Scientist: What surface does the binder cover? The target is a rubrerythrin diiron-binding domain-containing protein from Ignisphaera aggregans, and the design is a 78-residue minibinder.

Target sequence: MDPELLKKILKCSIELEKKVAMVYINLSKKVSDPAIKVLFEAIALESDKHAVILERIVELSNLMSQSVSCREFLGSLYIDLEQVEGYLNTKIQLDLEELRKLLESLVIVEGFVCEETYHKLLMPLIKDFVSEGNFVSMLIDKIILDEKFHEETVKSVLSFLQLRATKKS

Starting binder: NSSEKKEKIEKTLEKILEKMEEIQEPISEIFKTMFKVLYNGDIDEEDIEELEKKKEEVKKEIKEIKKVFKKLVKIFNE

Backbone model:
Amino acid sequence: MDPELLKKILKCSIELEKKVAMVYINLSKKVSDPAIKVLFEAIALESDKHAVILERIVELSNLMSQSVSCREFLGSLYIDLEQVEGYLNTKIQLDLEELRKLLESLVIVEGFVCEETYHKLLMPLIKDFVSEGNFVSMLIDKIILDEKFHEETVKSVLSFLQLRATKKS
Amino acid sequence: NSSEKKEKIEKTLEKILEKMEEIQEPISEIFKTMFKVLYNGDIDEEDIEELEKKKEEVKKEIKEIKKVFKKLVKIFNE
């Protein structure tokens, strides 16, 4: 039984979702295309939704972690997000190339959160530890589907931006 | 009555799952509108209004999810 690992993963997943939400809100403020702006705002809202769900799971299951450095626990994933945040803070507006580079990084982050954090780490521990695990597993499955959708959405935005750049030439 | 409490918890969890599913419709519509706008190279006032309407629907559904979770916490602590 490994309840301390589960506590750490839940805490750091909550913090990660909050950081992702902030990144997408900041990104939305620096793009001019109204459709892309609203899409980033929607992804941010869903990341906040995930944080709320996980916070309630922690509360209901009494799985609060005392202290953990999520920067240390998540490693390069957390550092990559900090770098994106720092870069966005230096910019008033993004040009197409800057936007494409940031979205390429965010596709990697979204895929990593989905596959490594939720699917490979969190889901197996939920099944082993939580007695109401069936419903909690279903909630986590919905979050995994959301993250796959976010990854595919950002990939689609990248493809459309590339197509529009080609048409202009 | 432990059985009754368990039934209330399960029903409330099912409602949360239902709300998470319902939010997918306005998100999908935002995506479809984004594709239309990017393909056409234009956005008109009707497209902007539709995007904002669906964004507000997403916000409302998240508030509903929060309310149902508050109910769940209350039931669990009874």

Colleague: It covers a long, helical face. The target offers hydrophobic patches around A35, L39 and F160 at one end and L60 and F135 at the other, with charged residues such as E41 and K142 between them. The binder lays two helices along this face. Every structure and change in binding here is a prediction, not a measurement. Each mutant is built on and compared with the reference, the best design so far.

Scientist: Would ordering E10Q, L17Y and I27A together give me a better binder than the starting design?

Colleague: No, a worse one is predicted. In the binder's first helix, L17 rests against target F135 and M138, I27 meets target E46, and E10 has no steady partner. The mutant has no reliable docked structure, and the loss can't be assigned to any one mutation.

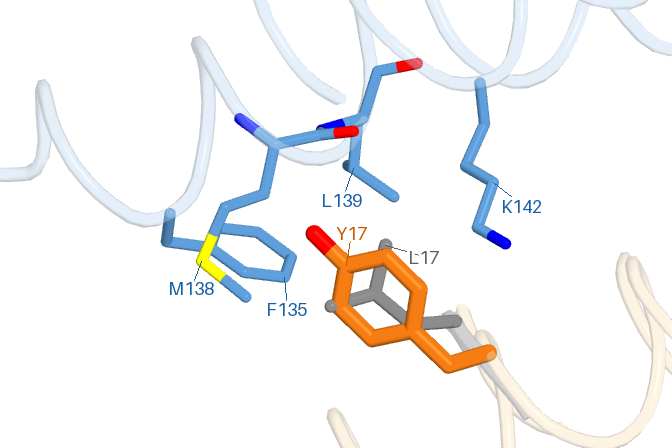
L17Y, with the old side chain gray, the new one orange, and target F135, M138, L139 and K142 blue. Throughout, dashed lines are the polar contacts of just the one model drawn; the text follows the consensus of the predictions, so the two can differ.

Scientist: Say we engineer K55N into the binder. Gain, loss or no real change?

Colleague: A predicted loss. K55, in the second helix, lies against target E41 and forms a salt bridge with it. Asparagine is shorter and suits helices less well, either of which may matter, but the mutant's placement is too uncertain to tell.

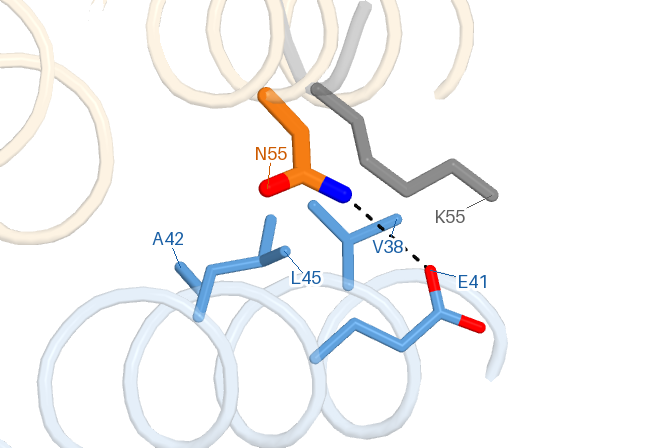
K55N beside target V38, E41, A42 and L45.

Scientist: Does M34V reduce how well the binder holds on?

Colleague: No, the modelled hold becomes much firmer. M34, in the first helix, reaches target A35, L39 and V157. Valine keeps A35 and L39 and gives up V157, while binder F31 picks up target A42. A compact hydrophobic side chain may let the helix settle more snugly here. This mutant becomes the reference.

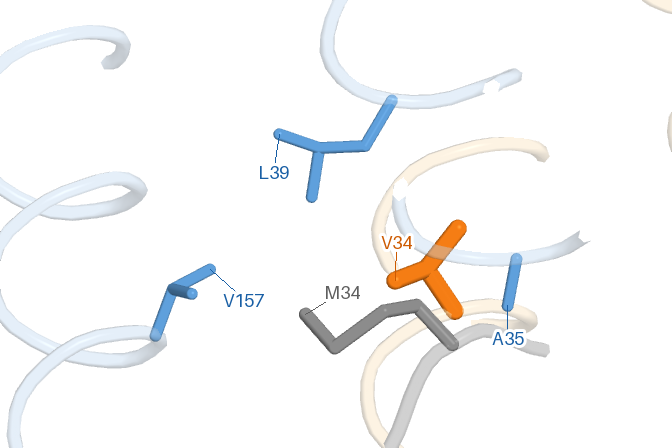
M34V with target A35, L39 and V157.

Scientist: Give a verdict on I16Y, L72M and Y39L together: tighter, looser or the same?

Colleague: Much looser, as computed. Binder I16 contacts target F135, L72 contacts target L60, and Y39 contacts target F160, so hydrophobic contacts at both ends are altered at once. No dependable bound arrangement emerges to show which matters most. The reference stays.

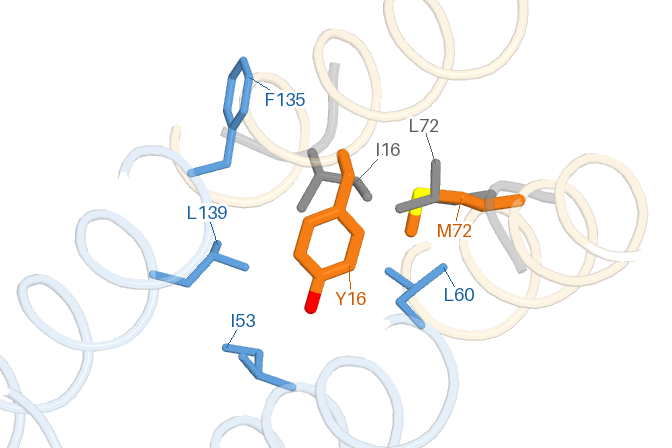
I16Y and L72M among target I53, L60, F135 and L139.

Scientist: Would L38I give me a better binder than I have now?

Colleague: No, it is expected to be worse. Leucine and isoleucine at this first-helix position both sit against target I36 and F160, so the contacts don't explain it. Isoleucine branches closer to the backbone and may fit less comfortably.

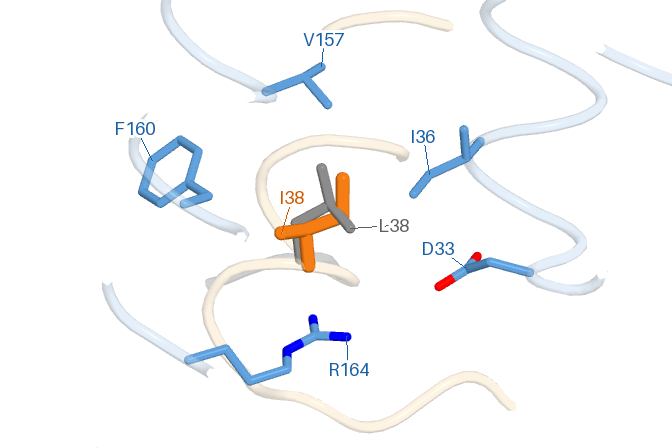
L38I near target I36, V157 and F160.

Scientist: Say we introduce E21P, I27A and Y39V. Gain, loss or no real change?

Colleague: A large predicted loss. In the reference, binder E21 forms a salt bridge with target K142, I27 touches target E46, and Y39 leans on target F160. The mutant can't be placed reliably. Proline may distort the first helix, and the other two side chains shrink, but their effects aren't separated.

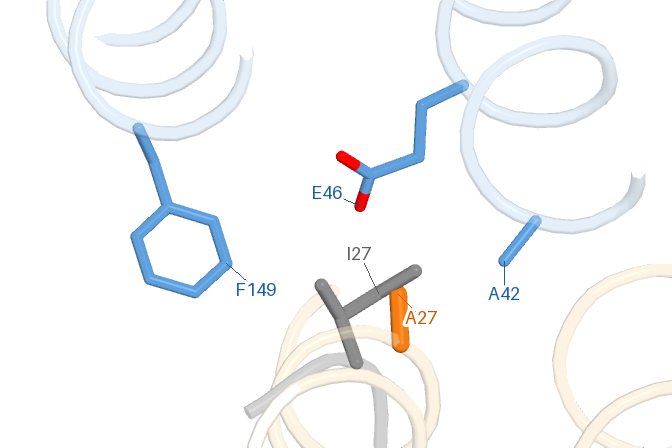
I27A with target A42, E46 and F149.

Scientist: Does K55Y weaken the binder's hold?

Colleague: Yes, the predicted hold is greatly reduced. Tyrosine still lies against target E41 and also reaches L45, but the salt bridge goes. Binder E52 is no longer near the like charge of target E41, yet that relief doesn't rescue it. Perhaps the ring is too bulky for this spot.

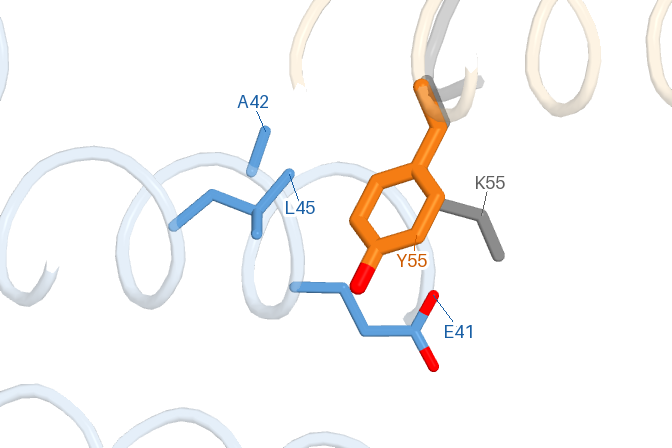
K55Y beside target E41, A42 and L45.

Scientist: Your verdict on I16L, M20W and I48V: tighter, looser or the same?

Colleague: Looser, by prediction. Binder residue 16 shifts from target F135 to L139, and residue 48 stays on target P34. Tryptophan keeps methionine's contacts with target K49, I53 and K142 and adds L139 and I143. Elsewhere, binder L72 gains target F135 as binder L17 loses it, and binder F31 leaves target A42. The large ring might displace its neighbours, though it isn't tested alone.

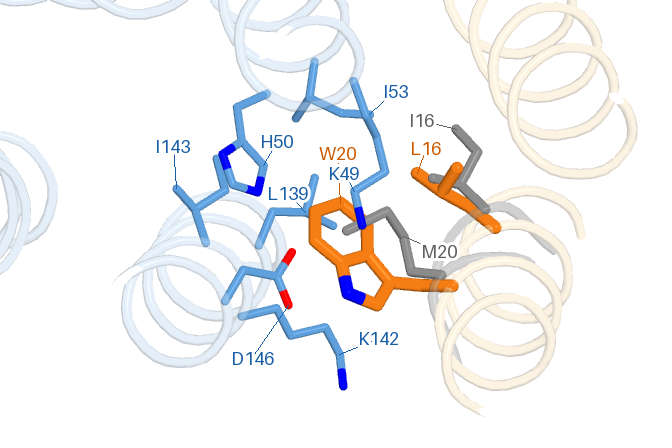
M20W and I16L among target K49, I53, L139, K142 and I143.

Scientist: Would ordering M20G get me a better binder?

Colleague: No, a far worse one is predicted. M20 extends from the first helix to target K49, I53 and K142, and with glycine there is no trustworthy bound structure. Flexible methionine probably fills the space between the isoleucine and the lysines' hydrocarbon stems. Glycine would empty that space and also tends to destabilize helices.

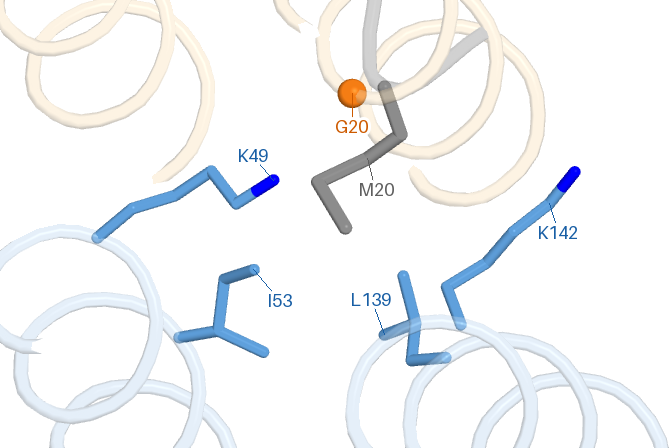
M20G with target K49, I53, L139 and K142.

Scientist: Say we put in F76N. Gain, loss or no real change?

Colleague: No real change in computed binding. Near the end of the second helix, asparagine meets target L60, as phenylalanine does. Binder I9 and L13 gain target E132, and binder E10 gains target F135, while binder I16 and L17 lose it. The aromatic ring seems dispensable, but the reference keeps F76.

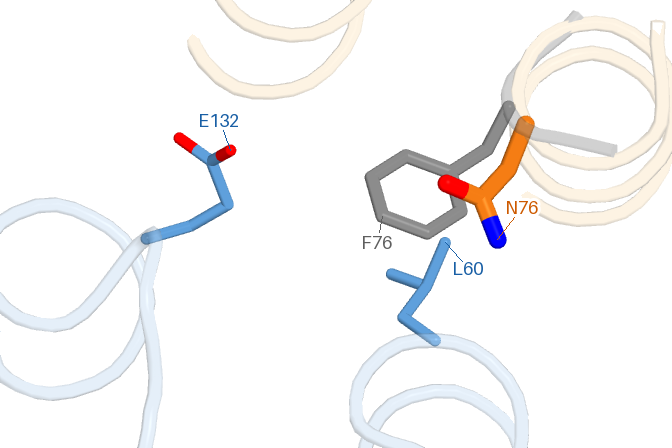
F76N near target L60 and E132.

Scientist: Does L38G reduce the hold on the target?

Colleague: Yes, the modelled hold drops sharply. Leucine nestles against target I36 and F160, whereas glycine only grazes F160 and R164. Binder F35 also loses target F160 and binder F31 loses target A42, although binder E21 adds contact with target K142. Together with L38I, this suggests the patch needs both leucine's bulk and its shape.

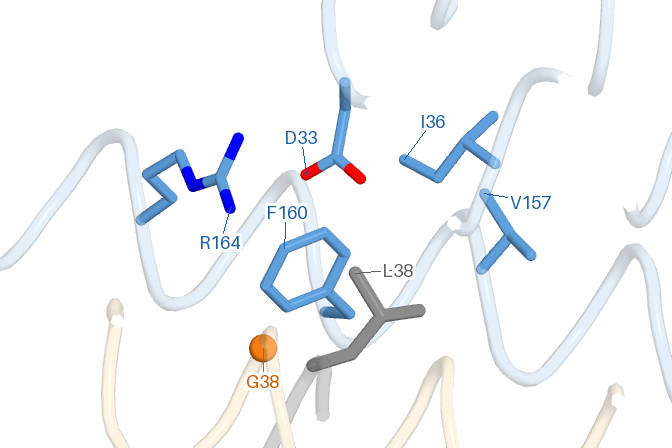
L38G with target I36, F160 and R164.

Scientist: Give a verdict on K55E: tighter, looser or the same?

Colleague: About the same, as predicted. Glutamate lies against target V38 and E41, replacing the salt bridge with a like-charge pairing. Binder E52 is no longer close to target E41, and binder I27 gains target F149, while binder F31 and I48 lose target A42 and P34, respectively. So the salt bridge appears optional, and asparagine and tyrosine may suffer more from their shapes. The reference is unchanged.

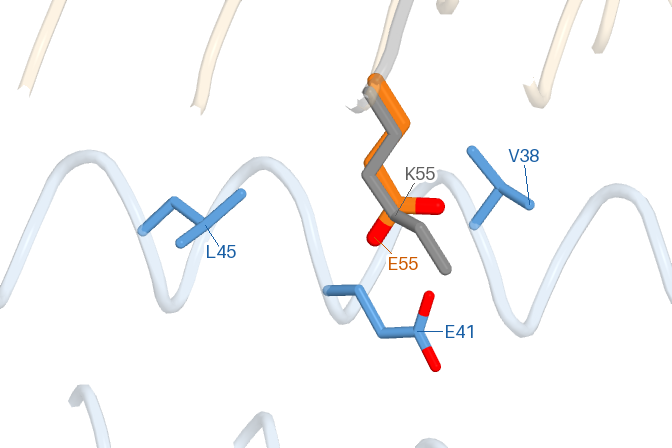
K55E beside target V38, E41 and L45.

Scientist: Would F76L give me a better binder?

Colleague: No, the prediction is a worse one. Leucine only brushes target L60, where phenylalanine makes full contact. Binder F69 shifts from target I53 to L60, and binder I23 gains target K49. Since asparagine is tolerated, losing the ring can't be the whole reason. Keeping this position against L60 may matter more.

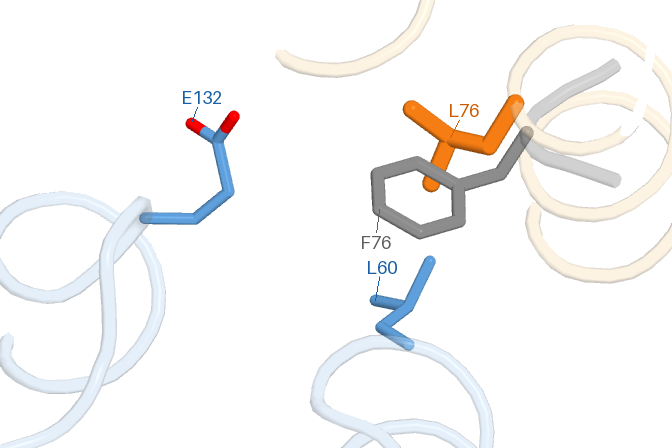
F76L near target L60 and E132.

Scientist: Say we engineer in E21G. Gain, loss or no real change?

Colleague: A loss in computed binding. The salt bridge to target K142 disappears, and glycine finds no lasting contact. The charge pair probably helps, though a more flexible first helix could also contribute to the loss.

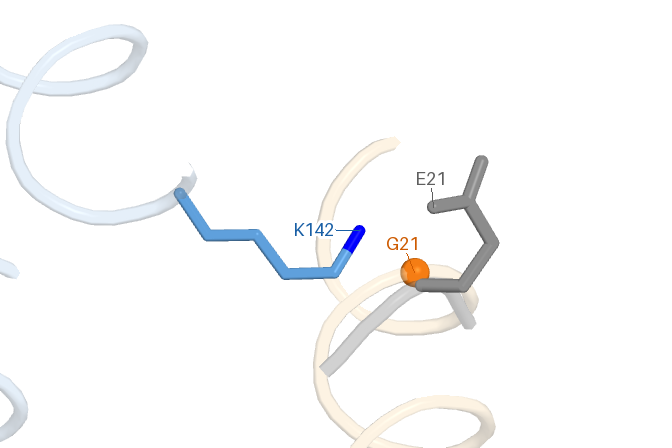
E21G with target K142.

Scientist: Does I65V loosen the binder's hold?

Colleague: Yes, the expected hold is reduced. I65, in the second helix, just skims target K49. The shorter valine has no steady target contact, and binder F31 loses target A42. Those small changes don't fully explain the result, but isoleucine may help support the binder's own fold.

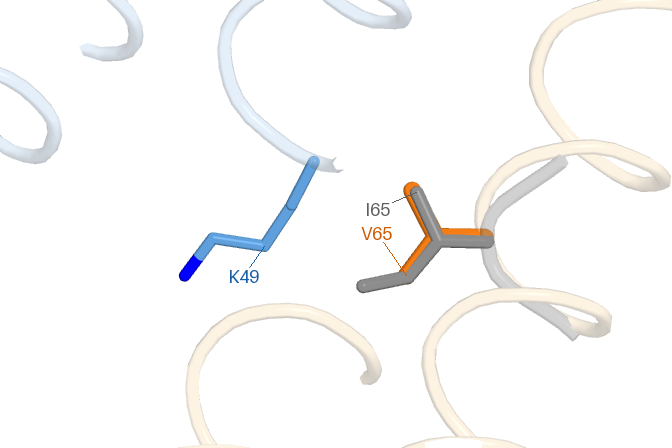
I65V with target K49.

Scientist: And the verdict on L13E: tighter, looser or the same?

Colleague: Much tighter, by prediction. L13, in the first helix, contacts target F135. Glutamate keeps that contact and also lies against target E132, in a loop. Binder I23 gains target K49 and binder L72 gains target F135, while binder L51 and F69 lose target A35 and I53, respectively. Charge doesn't readily explain the gain, since E13 sits by another acid and binder K66 now approaches target R56. The helices may simply seat better. This becomes the reference, carrying M34V and L13E.

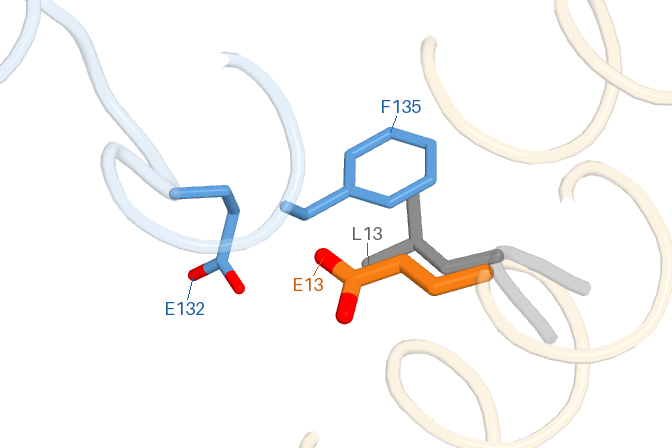
L13E beside target E132 and F135.

Scientist: Would ordering F31R, K55L and K66A together give me a better binder than that?

Colleague: Yes, a better one is predicted. Binder F31 touches target L39, A42, I43, F149 and T153, and arginine retains only L39 and F149. L55 gives up the salt bridge but spreads across target V38, E41 and A42, a partly nonpolar surface that should suit leucine. A66 trades lysine's contact with target V52, and its like-charge approach to R56, for a backbone hydrogen bond to R56.

Elsewhere, binder L17, M20 and F69 gain target L139, K49 and I53, respectively. Binder F35 leaves target T153, and binder E52 is no longer near target E41. Less repulsion and better packing are plausible reasons, but no single mutation can take the credit. All three are kept.

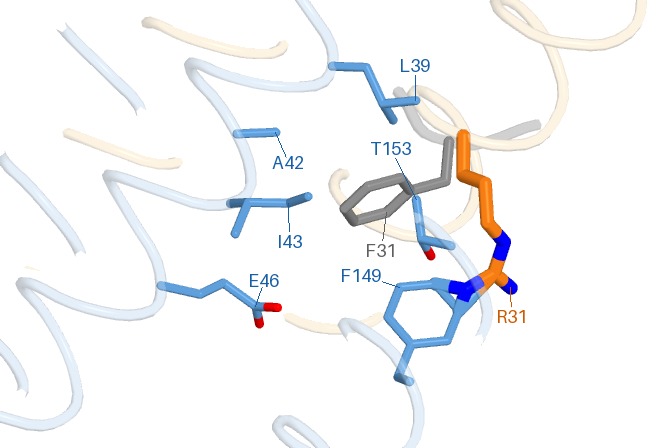
F31R among target L39, A42, I43, F149 and T153.

Scientist: Which design comes out best overall?

Colleague: That one, with L13E, F31R, M34V, K55L and K66A. It is predicted to bind far better than the start, and its interface is modelled with confidence.

Final binder: NSSEKKEKIEKTEEKILEKMEEIQEPISEIRKTVFKVLYNGDIDEEDIEELEKKLEEVKKEIKEIAKVFKKLVKIFNE

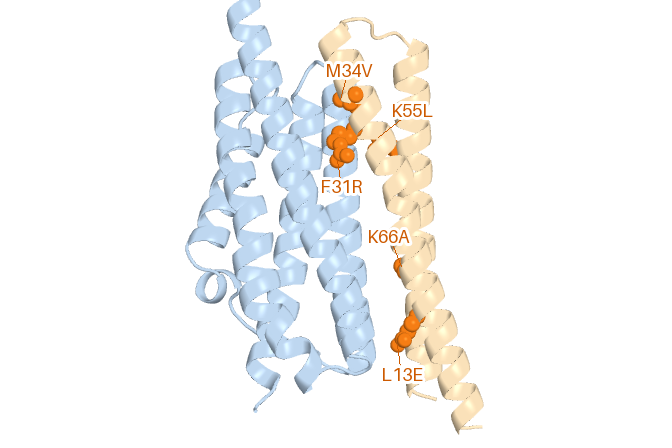
The whole final complex, with the target pale blue, the binder pale orange, and side chains that differ from the start as orange spheres.

Scientist: So what does this target want from a binder?

Colleague: The predictions favor well-fitted hydrophobic side chains along the first helix: compact valine at 34 against target A35 and L39, leucine at 38 against target I36 and F160, and methionine at 20 against target I53 and the nearby lysines. They also favor glutamate at 21, paired with target K142, and at 13, beside target F135, for less obvious reasons.

On the second helix, they favor keeping isoleucine at 65 and a residue at 76 that stays against target L60, with phenylalanine or asparagine both serving. Leucine at 55 and alanine at 66 are supported only in combination with arginine at 31.

They argue against glycine at binder positions 20, 21 and 38, and against asparagine or tyrosine at 55. Even conservative swaps deserve caution, since L38I and I65V both weaken predicted binding. On this surface, a side chain's fit appears to matter more than how many target residues it reaches.